How does a small protein grip a surface where greasy side chains lie among charges and exposed backbone? It has to cover the nonpolar parts while repaying polar groups for the water they lose. That is the problem posed by this mostly helical site on a DUF7662 domain-containing protein from Bacillales.

The target sequence: MRGEKYLQLQQFLKSNGSECITLSFGNIEMILGFKLPDSAYKYSAWWSNNIGSHTQAHSWVDAGYKTQSIQLGNQVIFKKDIIR

The starting minibinder, 79 residues long and our first running best: QISKAKRILKLLKEVFKIVGEAPVSENLQSFLFKRVEKSKNAKKIYEHWAEVLERIAKKKKSKRALAALKEVKRLLKEQ

Co-folded model of the target and the binder:
């Protein structure tokens, strides 16, 4: 329930609806209204789809997406998750 | 006051067009501007966007975007 911090990303992904969405880190930060934490820039694990240990993952998993490709400091590719 | 806010928004929209990426940036632009319309602290949002867009504009070496962002920053500093 403390995932409200990243809710704007969830709302964007839901409203976009495309099969594959590429967002730069700058795009994500403009969506969120704050800078991503250093962990998001340093560790691909921050972008893990495991919502149990990574509460930020709710913002894309609950929108029906998974992170498919992570270029730290540059961009993230979100892919629609057919199973979810 | 209102004139300044409209000028800032216009400049930011122009920067989005200059540094925007392909189709996603069009959807992104629409989403972001709806958020400002509903916000009670548009200045804080604009300051954050200007900071992000400046990094992108420098990476893309866009003199036009950097000039527009310089004006945005000037307008945001006025009392």
């Amino acid at each position: 329930m403390r995932g409200e911090k990243y809710l704007q990303l969830q709302q964007f992904l839901k409203s976009n609806g495309s099969e594959c969405i590429t967002l730069s880190f700058g795009n994500i930060e403009m969506i969120l209204g704050f800078k991503l934490p250093d962990s998001a820039y340093k560790y691909s694990a921050w972008w893990s789809n495991n919502i149990g240990s990574h509460t930020q993952a709710h913002s894309w998993v609950d929108a029906g997406y998974k992170t498919q490709s992570i270029q730290l400091g540059n961009q993230v590719i979100f892919k629609k998750d057919i199973i979810r | 006051q209102i004139s300044k806010a409209k000028r800032i928004l216009k400049l930011l929209k122009e920067v989005f067009k200059i540094v925007g990426e392909a189709p996603v940036s069009e959807n992104l632009q629409s989403f972001l501007f709806k958020r400002v319309e509903k916000s009670k602290n548009a200045k804080k949002i604009y300051e954050h966007w200007a900071e992000v867009l400046e990094r992108i504009a420098k990476k893309k070496k866009s003199k036009r975007a950097l000039a527009a962002l310089k004006e945005v920053k000037r307008l945001l500093k006025e009392q």

Every structure and effect described here comes from computational prediction, not measurement.

## Mutant 1

Do Q29A, W49Y and R64E cost us any predicted binding? No, it holds about level, and we keep the starting design. The binder's Tyr49 rests against target Met30 as tryptophan does, but without the hydrogen bond to its backbone. Binder Arg35 also loses its bond to target Leu32, so both bonds seem dispensable here. The other swapped positions make no lasting contact.

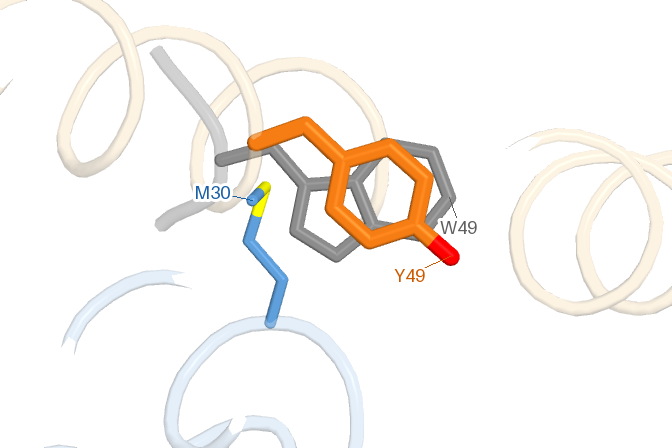
W49Y beside target Met30, with the old side chain gray, the new one orange and the target blue. Here and below, any dashes link polar atoms that lie close in one sampled model; the description keeps to bonds found in a majority of the models.

## Mutant 2

Do E21P, N27A, L32V and E37D weaken or strengthen the modelled association? Neither, so the running best stands. Shortened to valine, binder residue 32 keeps target Met30 but loses Ile31. The binder's Arg35, His48 and Trp49 shed backbone hydrogen bonds, while its Val15 and Val19 close on target Met30 and its Arg35 meets target Gln8. The added packing may offset the losses.

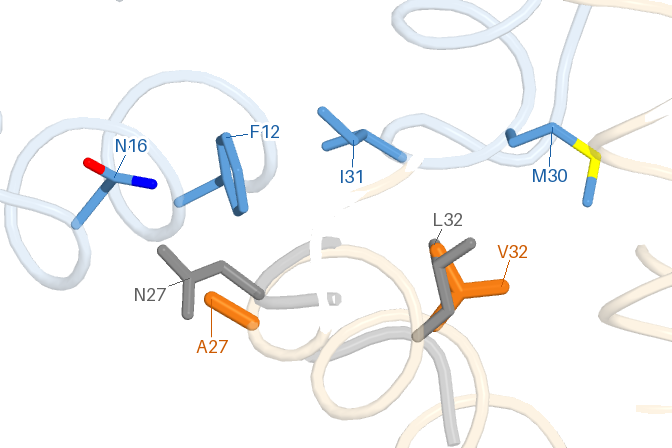
L32V and N27A with target Phe12, Asn16, Met30 and Ile31.

## Mutant 3

Is the mutant with F16W, V24A, V52S and R55P predicted to bind more strongly? No, far more weakly, and it cannot be placed reliably on the target. In the running best, Phe16 and Val52 cover target Met30, and Arg55 forms a salt bridge with target Glu29. Serine gives up nonpolar surface, tryptophan may crowd, and proline removes the charge and may distort helix 3. Any of these could contribute.

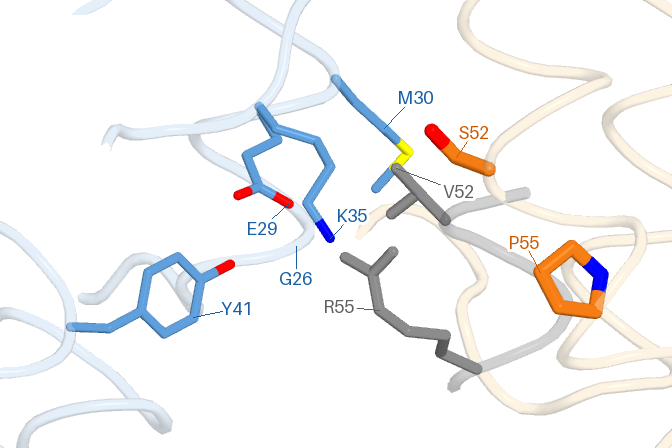
V52S and R55P with target Gly26, Glu29 and Met30.

## Mutant 4

Do we expect a worse binder than the running best after L32D and R35P? Yes, far worse, with no dependable binding arrangement. The binder's Leu32 normally lies against target Met30 and Ile31, where burying an aspartate should be costly. Proline cannot replace the hydrogen bonds from binder Arg35 to the target backbone, and probably disturbs helix 2.

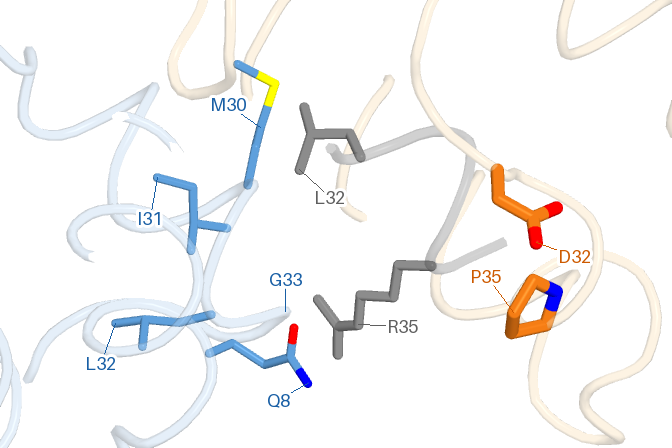
R35P and L32D laid onto the earlier design's pose, near target Met30, Ile31 and Leu32.

## Mutant 5

Are F31Y, L32F, R35L and K59Q together a gain, a loss or neutral for predicted binding? A loss. Binder Phe32 keeps leucine's partners, and binder Tyr31 finds a hydrogen bond to the backbone of target Gln8. But the binder's Leu35 and Gln59 make no lasting contact. Losing arginine's hold on the target backbone is a plausible cause, though it is not isolated.

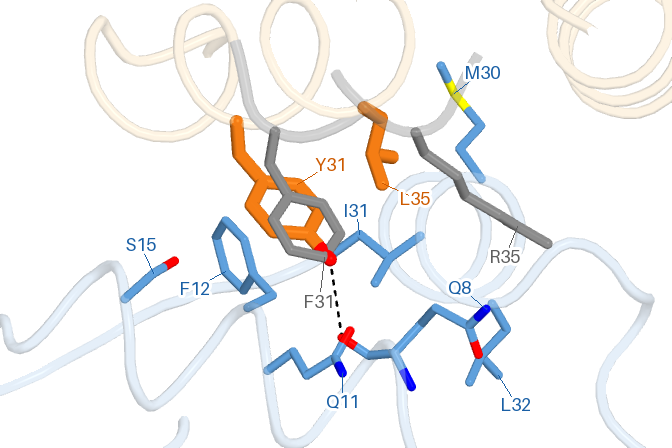
F31Y and R35L with target Gln8, Phe12, Met30, Ile31 and Leu32.

## Mutant 6

Is there a price in modelled binding for L32A and L53A? Yes, a large one, and the binder's placement becomes uncertain. Both leucines press on target Met30 in the running best. Alanine suits a helix but has little reach, so the pair probably leaves a hollow around the methionine, and perhaps within the binder itself.

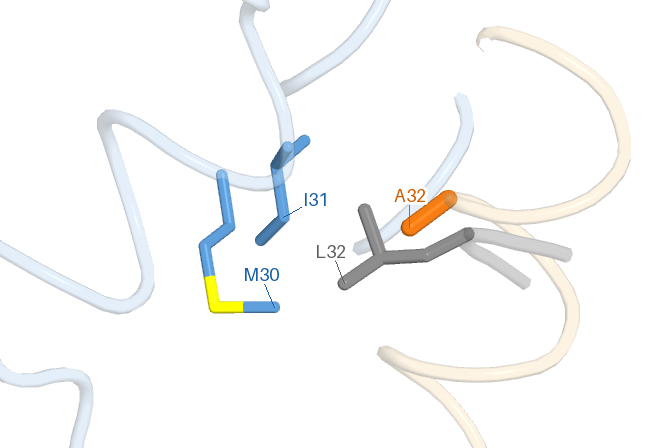
L32A beside target Met30 and Ile31.

## Mutant 7

Should G20N, N27A and W49Y weaken or strengthen the association? They are predicted to weaken it. Binder Asn20 gains hydrogen bonds to target Ser24 and Asn27, and binder Tyr49 keeps tryptophan's contacts. Meanwhile binder Leu32 leaves target Ile31, and binder Arg35 trades its bond to target Met30 for one to Gln8. New hydrogen bonds need not pay for disturbed packing.

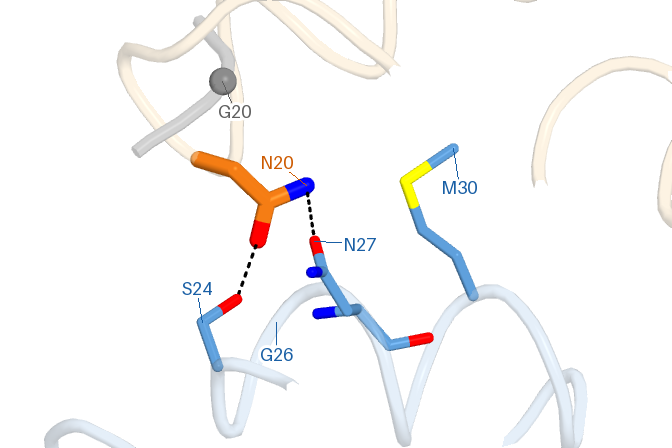
G20N with target Ser24, Gly26 and Asn27, the old binder laid onto the new pose.

## Mutant 8

Do L28A, L32F, R35N and R55K give stronger predicted binding? No, much weaker, with no trustworthy complex. Binder Leu28 normally fits against target Phe12, Asn27 and Ile31, a space alanine would hardly fill. Asparagine is polar but probably too short to stand in for binder Arg35. We cannot separate these effects from those of the other swaps.

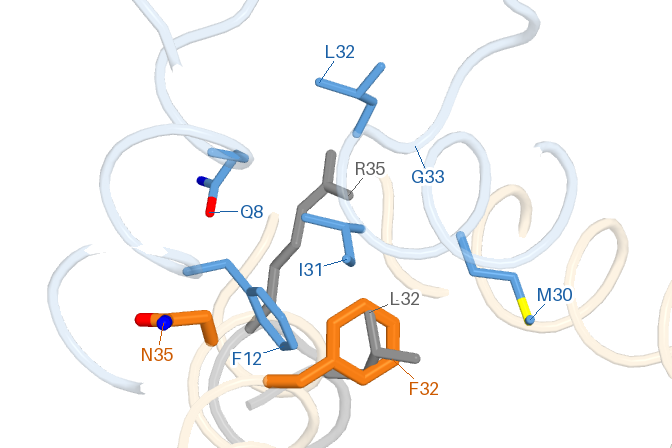
R35N and L32F with target Gln8, Met30, Ile31 and Leu32.

## Mutant 9

Is the binder worse after F31V, H48N and E51D? Yes, it is computed to bind less well. Valine at binder position 31 gives up the ring's contacts with target Gln8, Gln11 and Phe12. Binder Asn48 bonds to the backbone of target Gly33 but loses histidine's contacts with Glu29 and Phe34. Binder position 51 stays out of contact, so the lost rings are the likelier explanation.

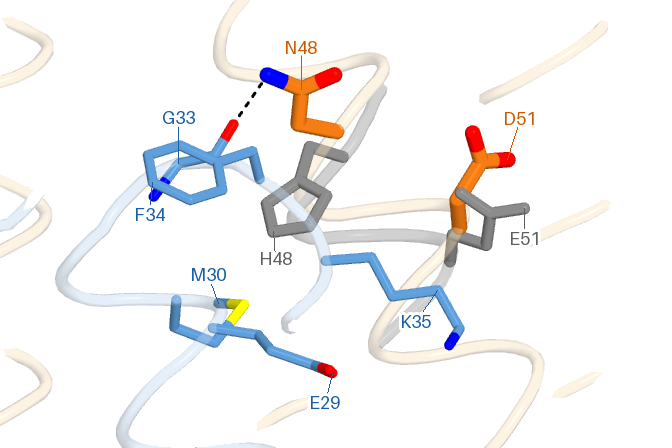
H48N and E51D with target Glu29, Gly33 and Phe34.

## Mutant 10

Would you call E21L, F31Y and R35I a gain, a loss or neutral? A predicted loss, with a placement too uncertain for reading new contacts. Isoleucine's side chain cannot donate the hydrogen bonds that binder Arg35 does. This echoes mutant 5, but both also carry F31Y, so the arginine cannot take the blame alone.

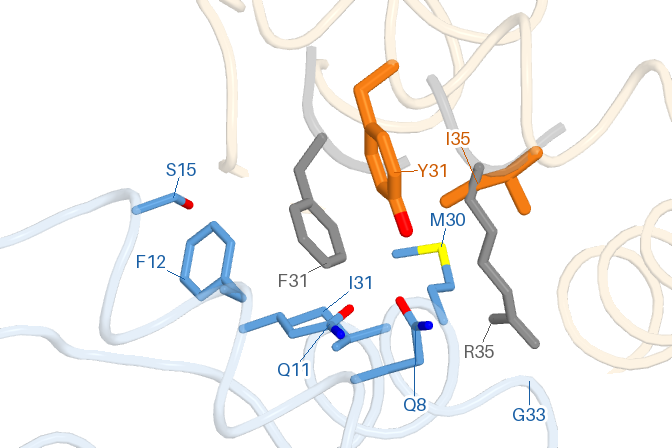
F31Y and R35I laid onto the earlier design's pose, near target Gln8, Phe12 and Ile31.

## Mutant 11

Do N27T and L28F cost us anything? Yes, predicted binding falls. Binder Thr27 only grazes target Phe12 and Asn16, as asparagine does. Binder Phe28 keeps leucine's partners and adds target Met30, so the contacts do not explain the loss; the bulky ring may simply fit less comfortably.

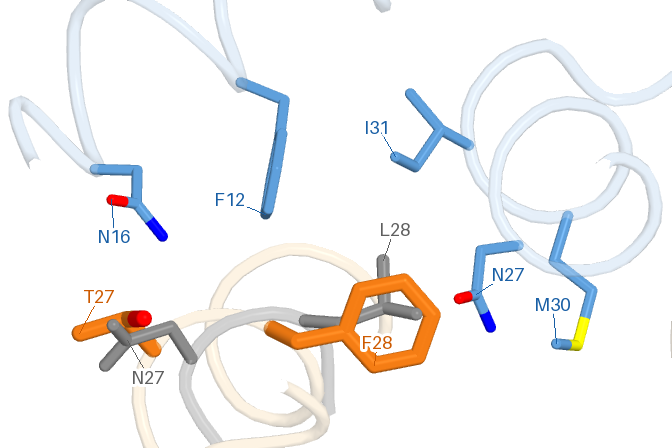
L28F and N27T with target Phe12, Asn16, Asn27, Met30 and Ile31.

## Mutant 12

Do I45L and W49Y loosen or tighten the modelled association? They tighten it greatly, and both enter a new running best. Binder residue 45 has no lasting target contact before or after, and Tyr49 stays against target Met30 without tryptophan's hydrogen bond. Binder His48 gains a bond to the backbone of target Phe34, while binder Arg35 meets target Gln8 and releases Met30.

Since the earlier mutants carrying W49Y bring no gain, Leu45 may adjust how helix 3 sits, alone or together with the tyrosine.

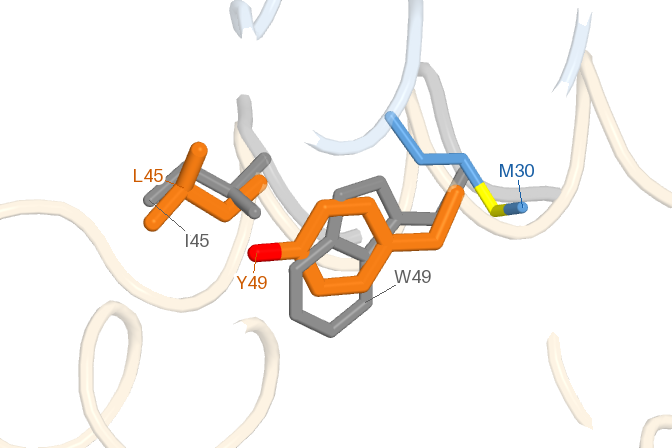
W49Y and I45L with target Met30.

## Mutant 13

Are F31L, Y49Q and I56L expected to strengthen binding? No, they are expected to weaken it sharply, leaving no credible docked arrangement. In the running best, Phe31 covers target Gln8, Gln11, Phe12 and Ile31, Tyr49 lies on target Met30, and Ile56 only brushes target Gly26. Removing both aromatic rings probably sacrifices too much packing.

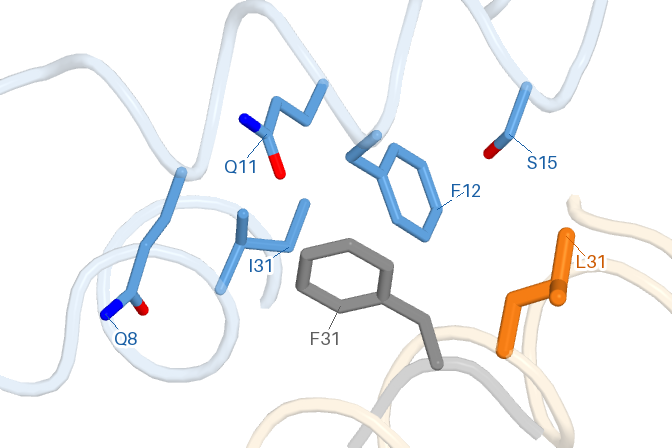
F31L with target Gln8, Gln11, Phe12 and Ile31.

## Mutant 14

Do G20N, K44R and I56E make a worse binder than the running best? No, it is predicted to bind better, and all three swaps carry forward. From previously unengaged positions, binder Asn20 hydrogen-bonds to target Asn27 and binder Arg44 to the backbone of target Gly33. Binder Glu56 still just skims target Gly26. The binder's Arg35 regains its bond to target Met30, and its Arg55 adds one to target Tyr41. These polar links may help collectively, although mutant 7 shows that G20N is no guarantee.

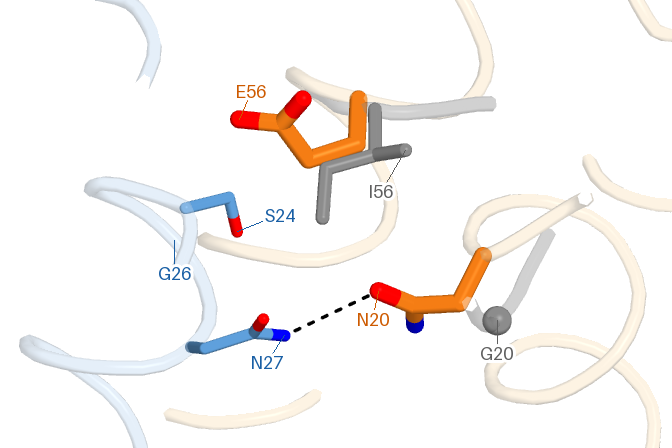
G20N and I56E with target Ser24, Gly26 and Asn27.

## Mutant 15

Do V24L and E37H count as a gain, a loss or neutral? Neutral in predicted binding, so neither is kept. Binder Leu24 now reaches target Leu23, while His37 stays unengaged. However, binder Arg55 loses target Tyr41 and sits near the like charge of target Lys35, and binder Arg35 loses its bond to target Met30. The changes may cancel.

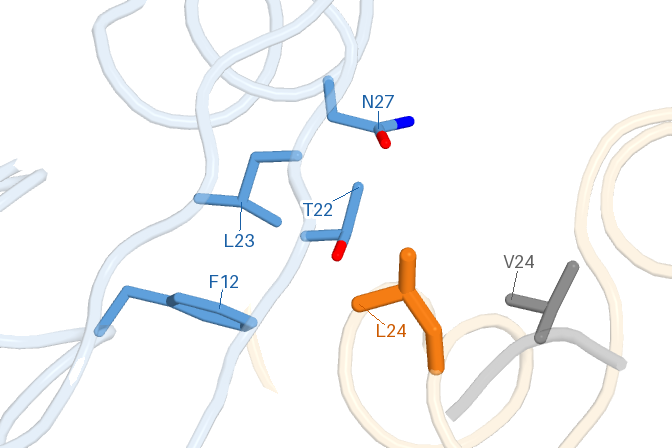
V24L with target Phe12, Thr22, Leu23 and Asn27.

## Mutant 16

Do we give up any binding with Q1S, K17L, N27A and L76I? No, predicted binding improves, and all four are kept. Binder Ala27 grazes target Phe12 and Asn16 just as asparagine does, and the other swapped positions make no lasting contact. Binder Arg35 even loses its bond to target Met30. The contacts do not account for the gain; a steadier binder fold is one possibility.

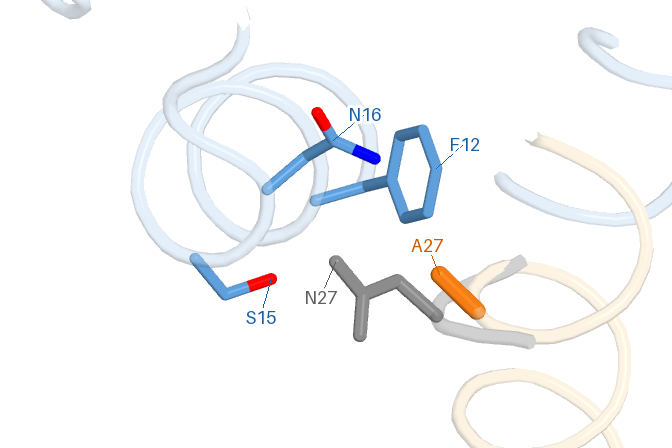
N27A with target Phe12, Ser15 and Asn16.

## What this target wants

Mutant 16 is the best design overall, with a confidently modelled interface and far better predicted binding than the start. It carries Q1S, K17L, G20N, N27A, K44R, I45L, W49Y, I56E and L76I.

Its sequence: SISKAKRILKLLKEVFLIVNEAPVSEALQSFLFKRVEKSKNAKRLYEHYAEVLEREAKKKKSKRALAALKEVKRLIKEQ

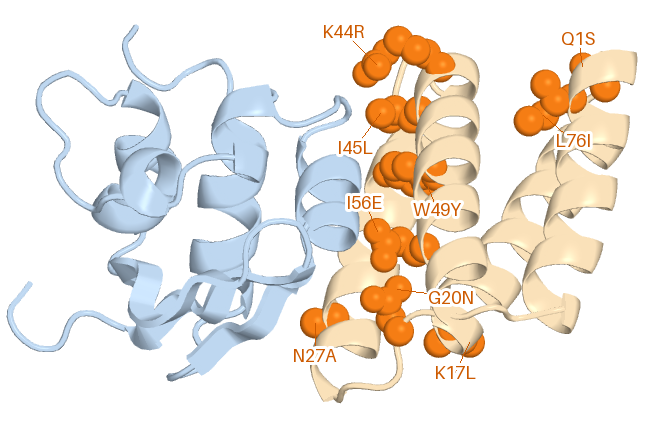
The final complex, with the target pale blue, the binder pale orange and side chains changed from the start as orange spheres.

The predictions favor a nonpolar enclosure for target Met30, built from the binder's Phe16, Leu32, Val52, Leu53 and an aromatic residue at 49. Beside it, they favor binder Leu28 and Phe31 over target Phe12.

Around that core they favor hydrogen-bond donors with enough reach: the binder's Arg35, Arg44 and His48 for the target backbone from Glu29 to Phe34, its Asn20 for target Asn27, and its positive Arg55 for target Glu29. Positions away from the interface, such as binder residue 45, deserve attention too.

Because the swaps come in groups, individual preferences remain inferences. With that caution, the predictions argue against charged, polar or very small residues in the core, proline in the contacting helices, extra bulk at binder position 28, and giving up the binder's Phe31 or Arg35.